# Reading a nanobody interface with a MORN repeat variant, mutation by mutation

The target is a MORN repeat variant from Bacteroidota: MFTVQVIESSTGKPAYYKRVGVIFSGFFRGMTQDKYTDKDGEVHFTEDNGEGAIYVQGKKVYEGRIEGRKVIYI

The starting binder is a nanobody (VHH): EVQLVESGGGLVQPGGSLRLSCAASGFISEVYYDSWVRQAPGKGLEWVATIGESGTFKYYVDSVKGRFTISRDNAKKSLYLQMNSLRAEDTAVYYCARREYDLEENKMSFHRGQGTLVTVSS

Residues are numbered sequentially along each chain, not by an antibody scheme. The site includes a target loop running from Ser25 through Met31, whose Phe27 sits among binder framework and CDR side chains. Nearby target strands present hydrophobic Ile23 and Tyr55, along with charged Arg19, Glu51, Lys60 and Glu63.

All structures here are modeled, so every effect on binding is a prediction rather than a measurement. Each round is compared with the parent, meaning the best design so far.

## Round 1: Y101F

Binder Tyr101, in CDR3, rests against target Ile23 and Met31. With phenylalanine here, predicted binding is much stronger, and this variant becomes the parent. The ring keeps both contacts and adds target Gly30, while binder Arg99 gains a hydrogen bond to the target's Arg29 backbone. Dropping the hydroxyl probably lets the ring settle closer to the loop.

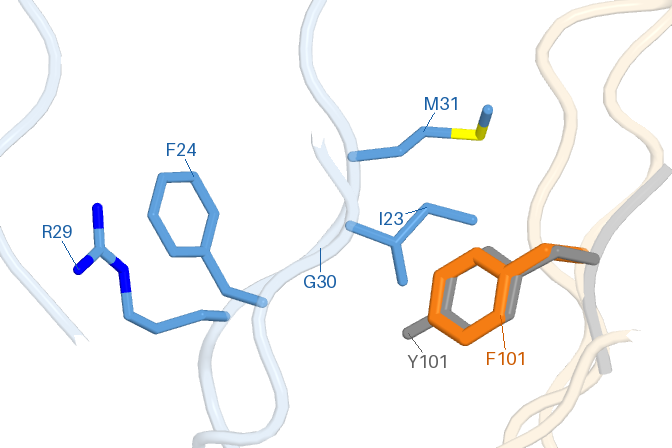
Y101F near target Ile23, Gly30 and Met31, with the old side chain gray, the new one orange and target residues blue. Only one of the repeated predictions is pictured each time, with dashes for its possible hydrogen bonds; the text follows the consensus of the predictions, so the two can differ.

## Round 2: F101W

Tryptophan replaces the binder's Phe101, which touches target Ile23, Gly30 and Met31. The variant comes out far behind in the prediction. Trp101 reaches Ile23 and Met31 but loses Gly30, suggesting that the larger ring cannot sit the same way. Phe101 stays.

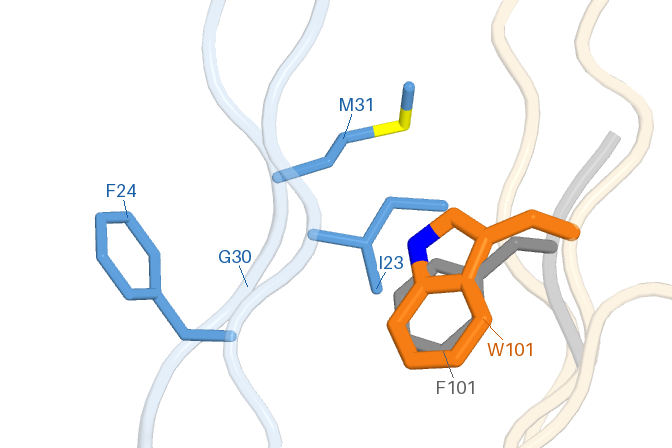
F101W beside target Ile23, Gly30 and Met31.

## Round 3: V31N

In CDR1, Val31 leans on target Tyr55. Changing it to asparagine is expected to hurt badly, so valine is kept. Asn31 does form a hydrogen bond with Tyr55, but that apparently fails to repay the lost nonpolar packing and the cost of pulling an amide out of water.

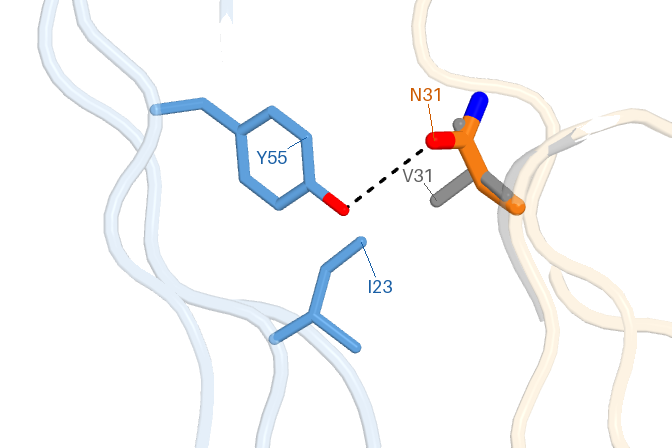
V31N with target Ile23 and Tyr55.

## Round 4: S35T

This mutation adds a methyl group to CDR1 Ser35, a neighbor of target Phe27. Predicted binding is reduced, and the parent stands. Thr35 still touches Phe27, and a like-charge approach between binder Glu53 and target Glu63 even disappears, so the contacts do not explain the loss.

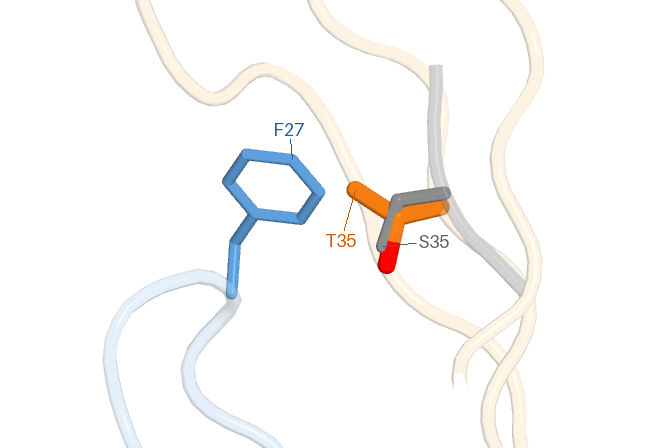
S35T next to target Phe27.

## Round 5: Y33E

Tyr33 in CDR1 lies across target Ile23, Phe24 and Ser25 and hydrogen-bonds to Glu63. Glutamate in its place makes predicted binding far weaker and is not kept. The complex has no reliable modeled arrangement, but removing an aromatic surface and bringing negative charge toward Glu63 are both plausible causes.

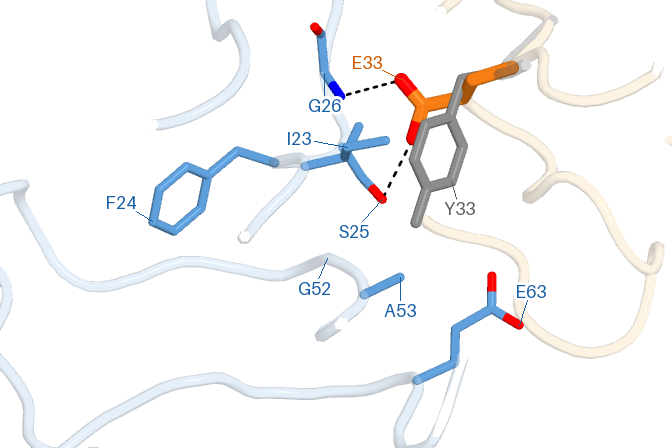
Y33E with target Ile23, Phe24, Ser25 and Glu63.

## Round 6: T50L

Leucine takes over from CDR2 Thr50, which only grazes target Ser25. This is expected to hurt severely, so threonine remains. The binder can no longer be placed with confidence. One possibility is that this position lacks room for a longer side chain.

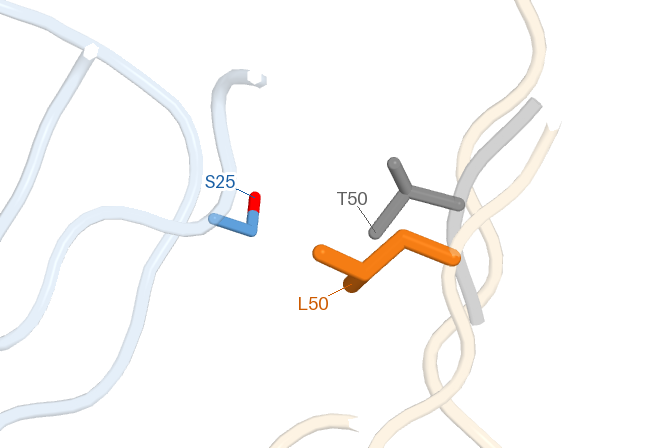
T50L near target Ser25.

## Round 7: G52N

Gly52 in CDR2 makes marginal contact with target Glu63. The asparagine variant comes out ahead in the prediction and becomes the parent. Asn52 lies against Glu63 and hydrogen-bonds to it. The gain could come from that contact or from replacing a flexible glycine.

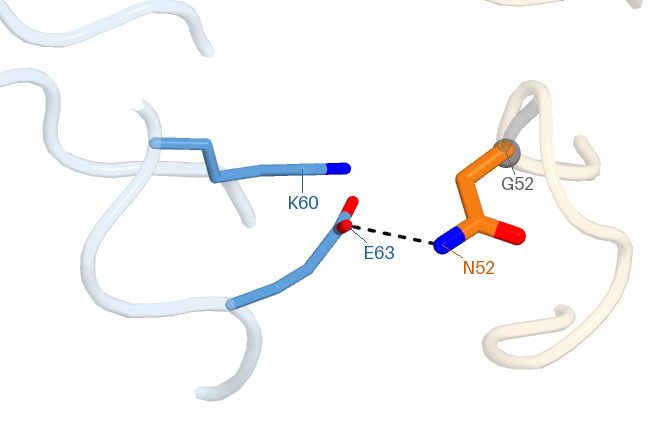
G52N with target Lys60 and Glu63.

## Round 8: F101L

The binder's Phe101, seated on target Ile23, Gly30 and Met31, becomes leucine. Predicted binding is much weaker, and the parent is retained. Leu101 trades Gly30 for target Tyr55. Binder Trp47 picks up target Phe28, but binder Tyr33 and Leu103 lose target Phe24 and Ile23, respectively. A branched side chain seems to seat the interface differently from a flat ring.

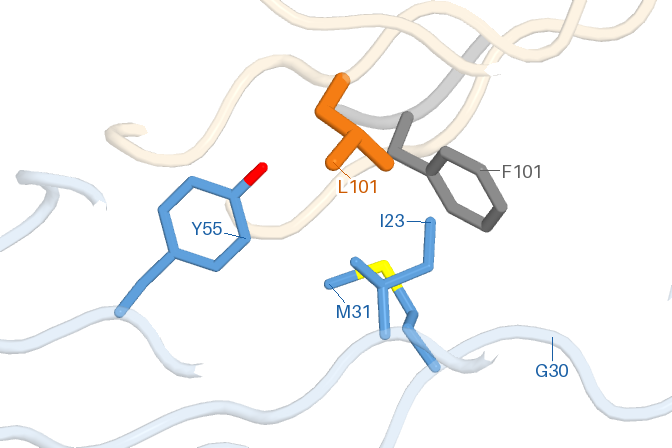
F101L among target Ile23, Gly30, Met31 and Tyr55.

## Round 9: E53D

CDR2 Glu53 forms a salt bridge with target Lys60 while lying near the like-charged target Glu63. Shortening it to aspartate leaves predicted binding about unchanged, so Glu53 stays. Asp53 has the same attraction and repulsion, which may be why length matters little.

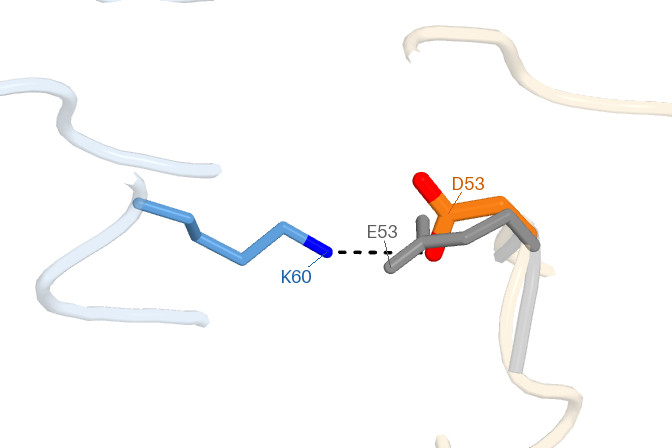
E53D beside target Lys60.

## Round 10: N52S

Serine replaces binder Asn52, which contacts and hydrogen-bonds to target Glu63. The two come out roughly level in the prediction, and Asn52 carries on. Ser52 only brushes Glu63, so the hydrogen bond looks dispensable. Asparagine's advantage over glycine may owe more to having a small side chain that steadies CDR2.

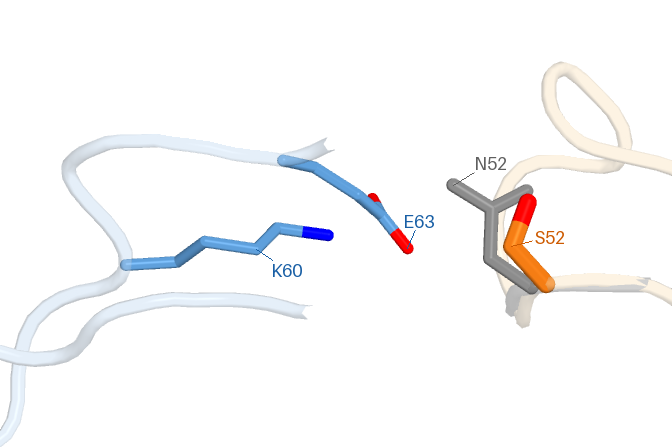
N52S with target Lys60 and Glu63.

## Round 11: V31I

Binder Val31, against target Tyr55, grows to isoleucine. Predicted binding is essentially unchanged, and the parent keeps valine. Ile31 makes the same contact. Together with the asparagine result, this suggests that nonpolar character matters more here than exact size.

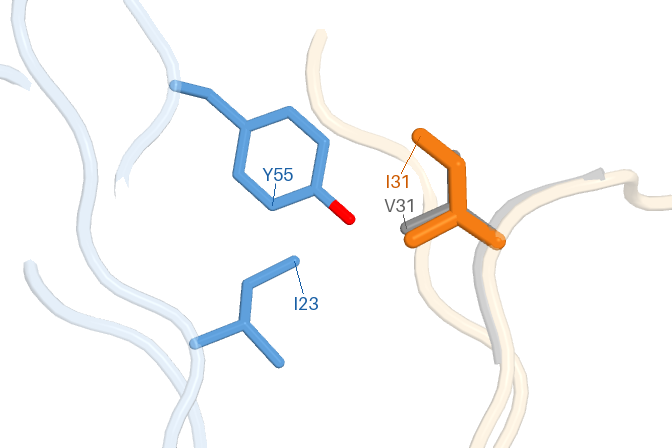
V31I near target Ile23 and Tyr55.

## Round 12: F101M

Methionine stands in for binder Phe101, the ring touching target Ile23, Gly30 and Met31. Predicted binding is sharply reduced, so the mutation is dropped. Met101 holds only Ile23. The binder's Leu103 backbone gains a hydrogen bond to target Arg19 and its Met108 reaches target Gly30, but its Tyr33 and Leu103 lose target Phe24 and Ile23. A flexible chain probably cannot cover this patch as the phenyl ring does.

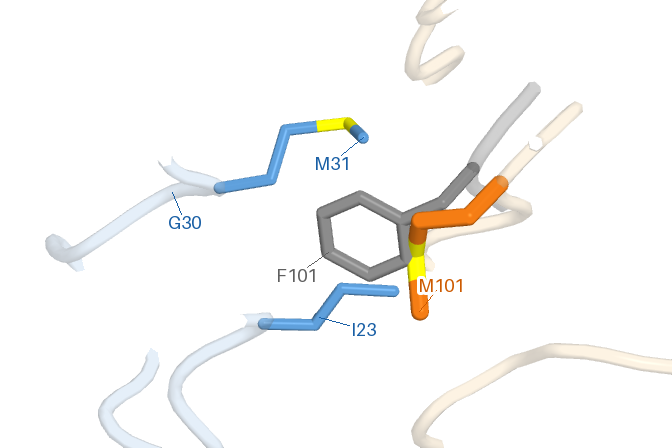
F101M with target Ile23, Gly30 and Met31.

## Round 13: R99V

Arg99 in CDR3 hydrogen-bonds to the target backbone at Phe24, Ser25, Gly26 and Arg29, and rests on Phe27. A valine here comes out far behind in the prediction, and arginine stays. No dependable bound geometry emerges. Valine's side chain is short and cannot donate hydrogen bonds, so the hold on the loop is presumably lost.

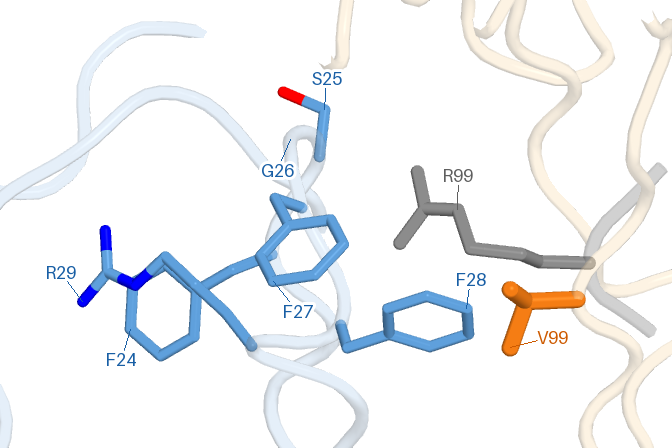
R99V alongside target Phe24 through Arg29.

## Round 14: N106G

This mutation removes the side chain of CDR3 Asn106, which touches target Met31. It is expected to make little difference and is not carried forward. Gly106 scarcely reaches Met31, and binder Leu103 loses target Ile23. Both contacts appear to contribute little by themselves.

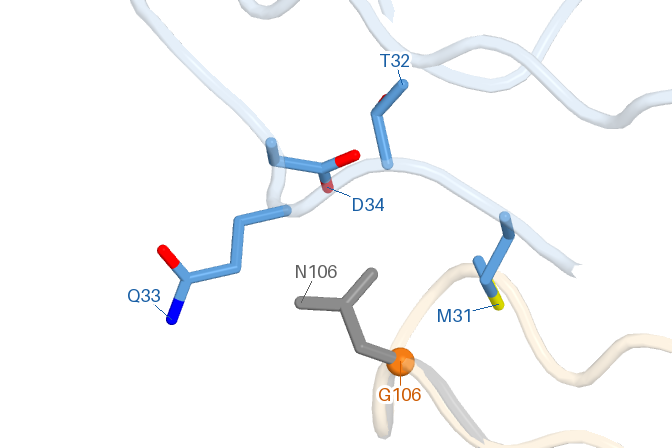
N106G near target Met31 through Asp34.

## Round 15: L103S

CDR3 Leu103 nestles against target Ile23, Tyr55 and Gly58. With serine instead, predicted binding is far weaker, so leucine is retained. Ser103 leaves those partners and makes only glancing contact with target Arg19, Met31 and Asp34. The likely cost is an uncovered hydrophobic patch on the strands.

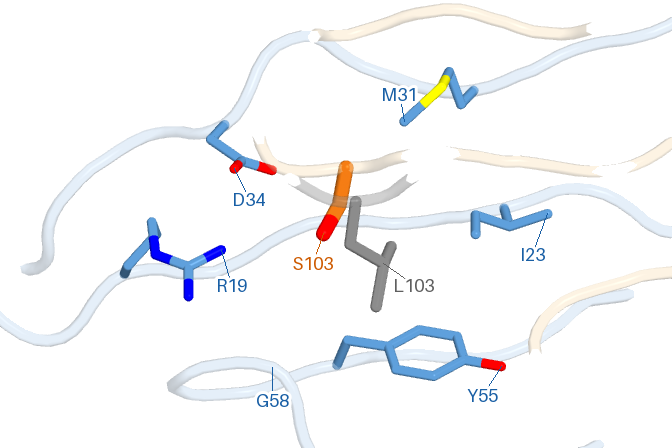
L103S with target Arg19, Ile23, Tyr55 and Gly58.

## Round 16: Y33F

Binder Tyr33 touches target Ile23, Phe24, Ser25 and Glu63, hydrogen-bonding to the last. Removing its hydroxyl is expected to hurt greatly, and tyrosine stays. Phe33 loses that bond and the Phe24 contact, while binder Phe101 and Leu103 lose target Gly30 and Ile23.

Binder Trp47 now meets target Phe28, and binder Thr50 and Tyr59 hydrogen-bond to the target's Ser25 backbone and Glu63, respectively. These gains apparently do not compensate, suggesting that the hydroxyl helps position the wider interface.

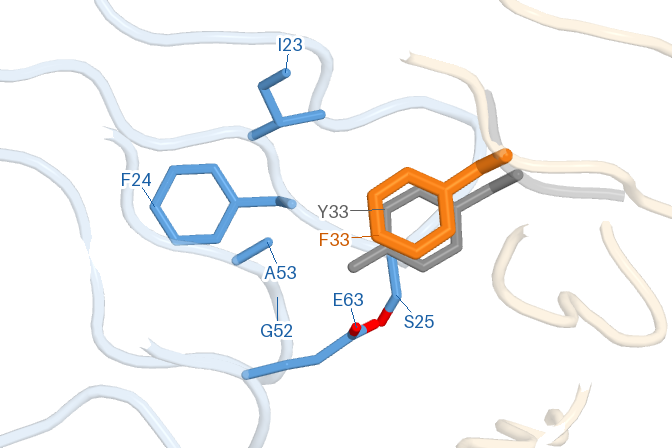
Y33F beside target Ile23, Phe24, Ser25 and Glu63.

## Round 17: F57K

Phe57 in CDR2, lying on target Glu63 and Gly64, becomes lysine. Predicted binding is improved, making this the new parent. Lys57 keeps only the Glu63 contact. New hydrogen bonds link binder Tyr59 to target Glu51 and binder Arg99 to the target's Phe27 backbone. Positive charge plausibly suits this acidic area, although no Lys57 salt bridge is modeled.

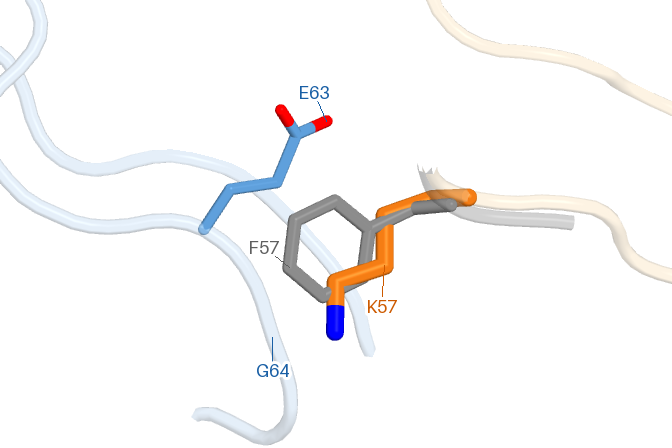
F57K with target Glu63 and Gly64.

## Round 18: M108S

CDR3 Met108 only skims target Arg29, Gly30 and Met31. The serine variant comes out far behind in the prediction, so methionine remains. Ser108 has no consistent target contact. Binder Tyr59 loses its hydrogen bond to target Glu51, binder Arg99 its bond to the target's Phe24 backbone, and binder Ala97 its contact with target Phe27. Methionine may act indirectly by supporting the shape of CDR3.

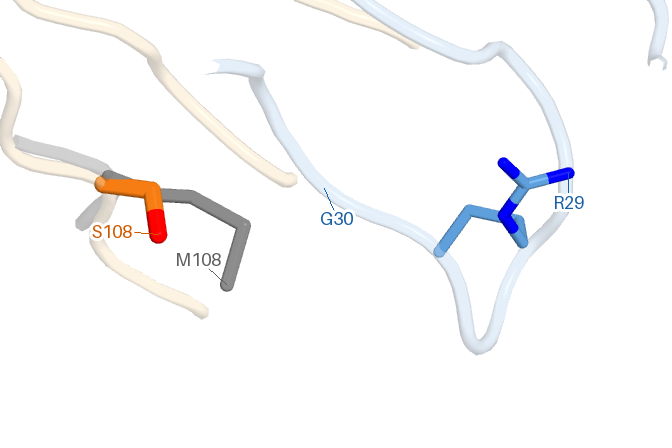
M108S near target Arg29 and Gly30.

## The resulting design: G52N/F57K/Y101F

The best design in the series is: EVQLVESGGGLVQPGGSLRLSCAASGFISEVYYDSWVRQAPGKGLEWVATINESGTKKYYVDSVKGRFTISRDNAKKSLYLQMNSLRAEDTAVYYCARREFDLEENKMSFHRGQGTLVTVSS

Its predicted binding is much stronger than the starting binder's, and its interface is modeled with confidence.

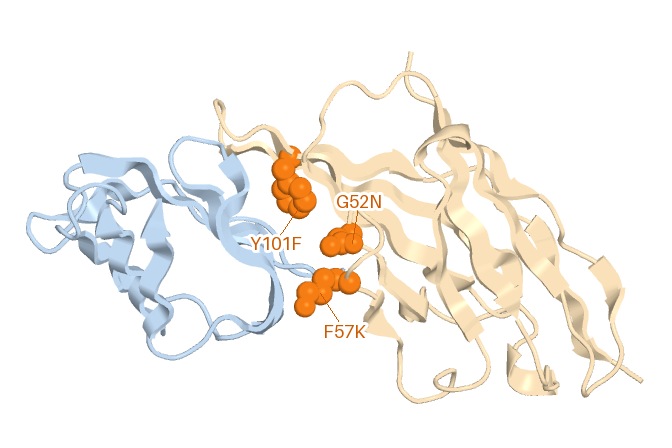
The whole complex, with the target pale blue, the binder pale orange and the G52N/F57K/Y101F side chains as orange spheres.

## What this target wants from a binder

The predictions favor well-fitted nonpolar side chains over the target's Ile23, Met31 and Tyr55. On the binder, that means phenylalanine at 101, leucine at 103 and valine or isoleucine at 31. Shape seems critical at 101, where tyrosine, tryptophan, leucine and methionine all fall far short.

The favored polar anchors are binder Arg99, bonded along the target loop's backbone, and Tyr33, with its hydroxyl on target Glu63. Near that glutamate, the predictions prefer asparagine or serine at binder position 52 and lysine at 57, while either acid at 53 pairs with target Lys60. Binder position 106 tolerates glycine.

They argue against putting small polar residues in place of binder Val31 or Leu103, enlarging Ser35 or Thr50, or trimming Met108. Thr50 and Met108 hardly touch the target, so light contact alone does not mark a position as free to change.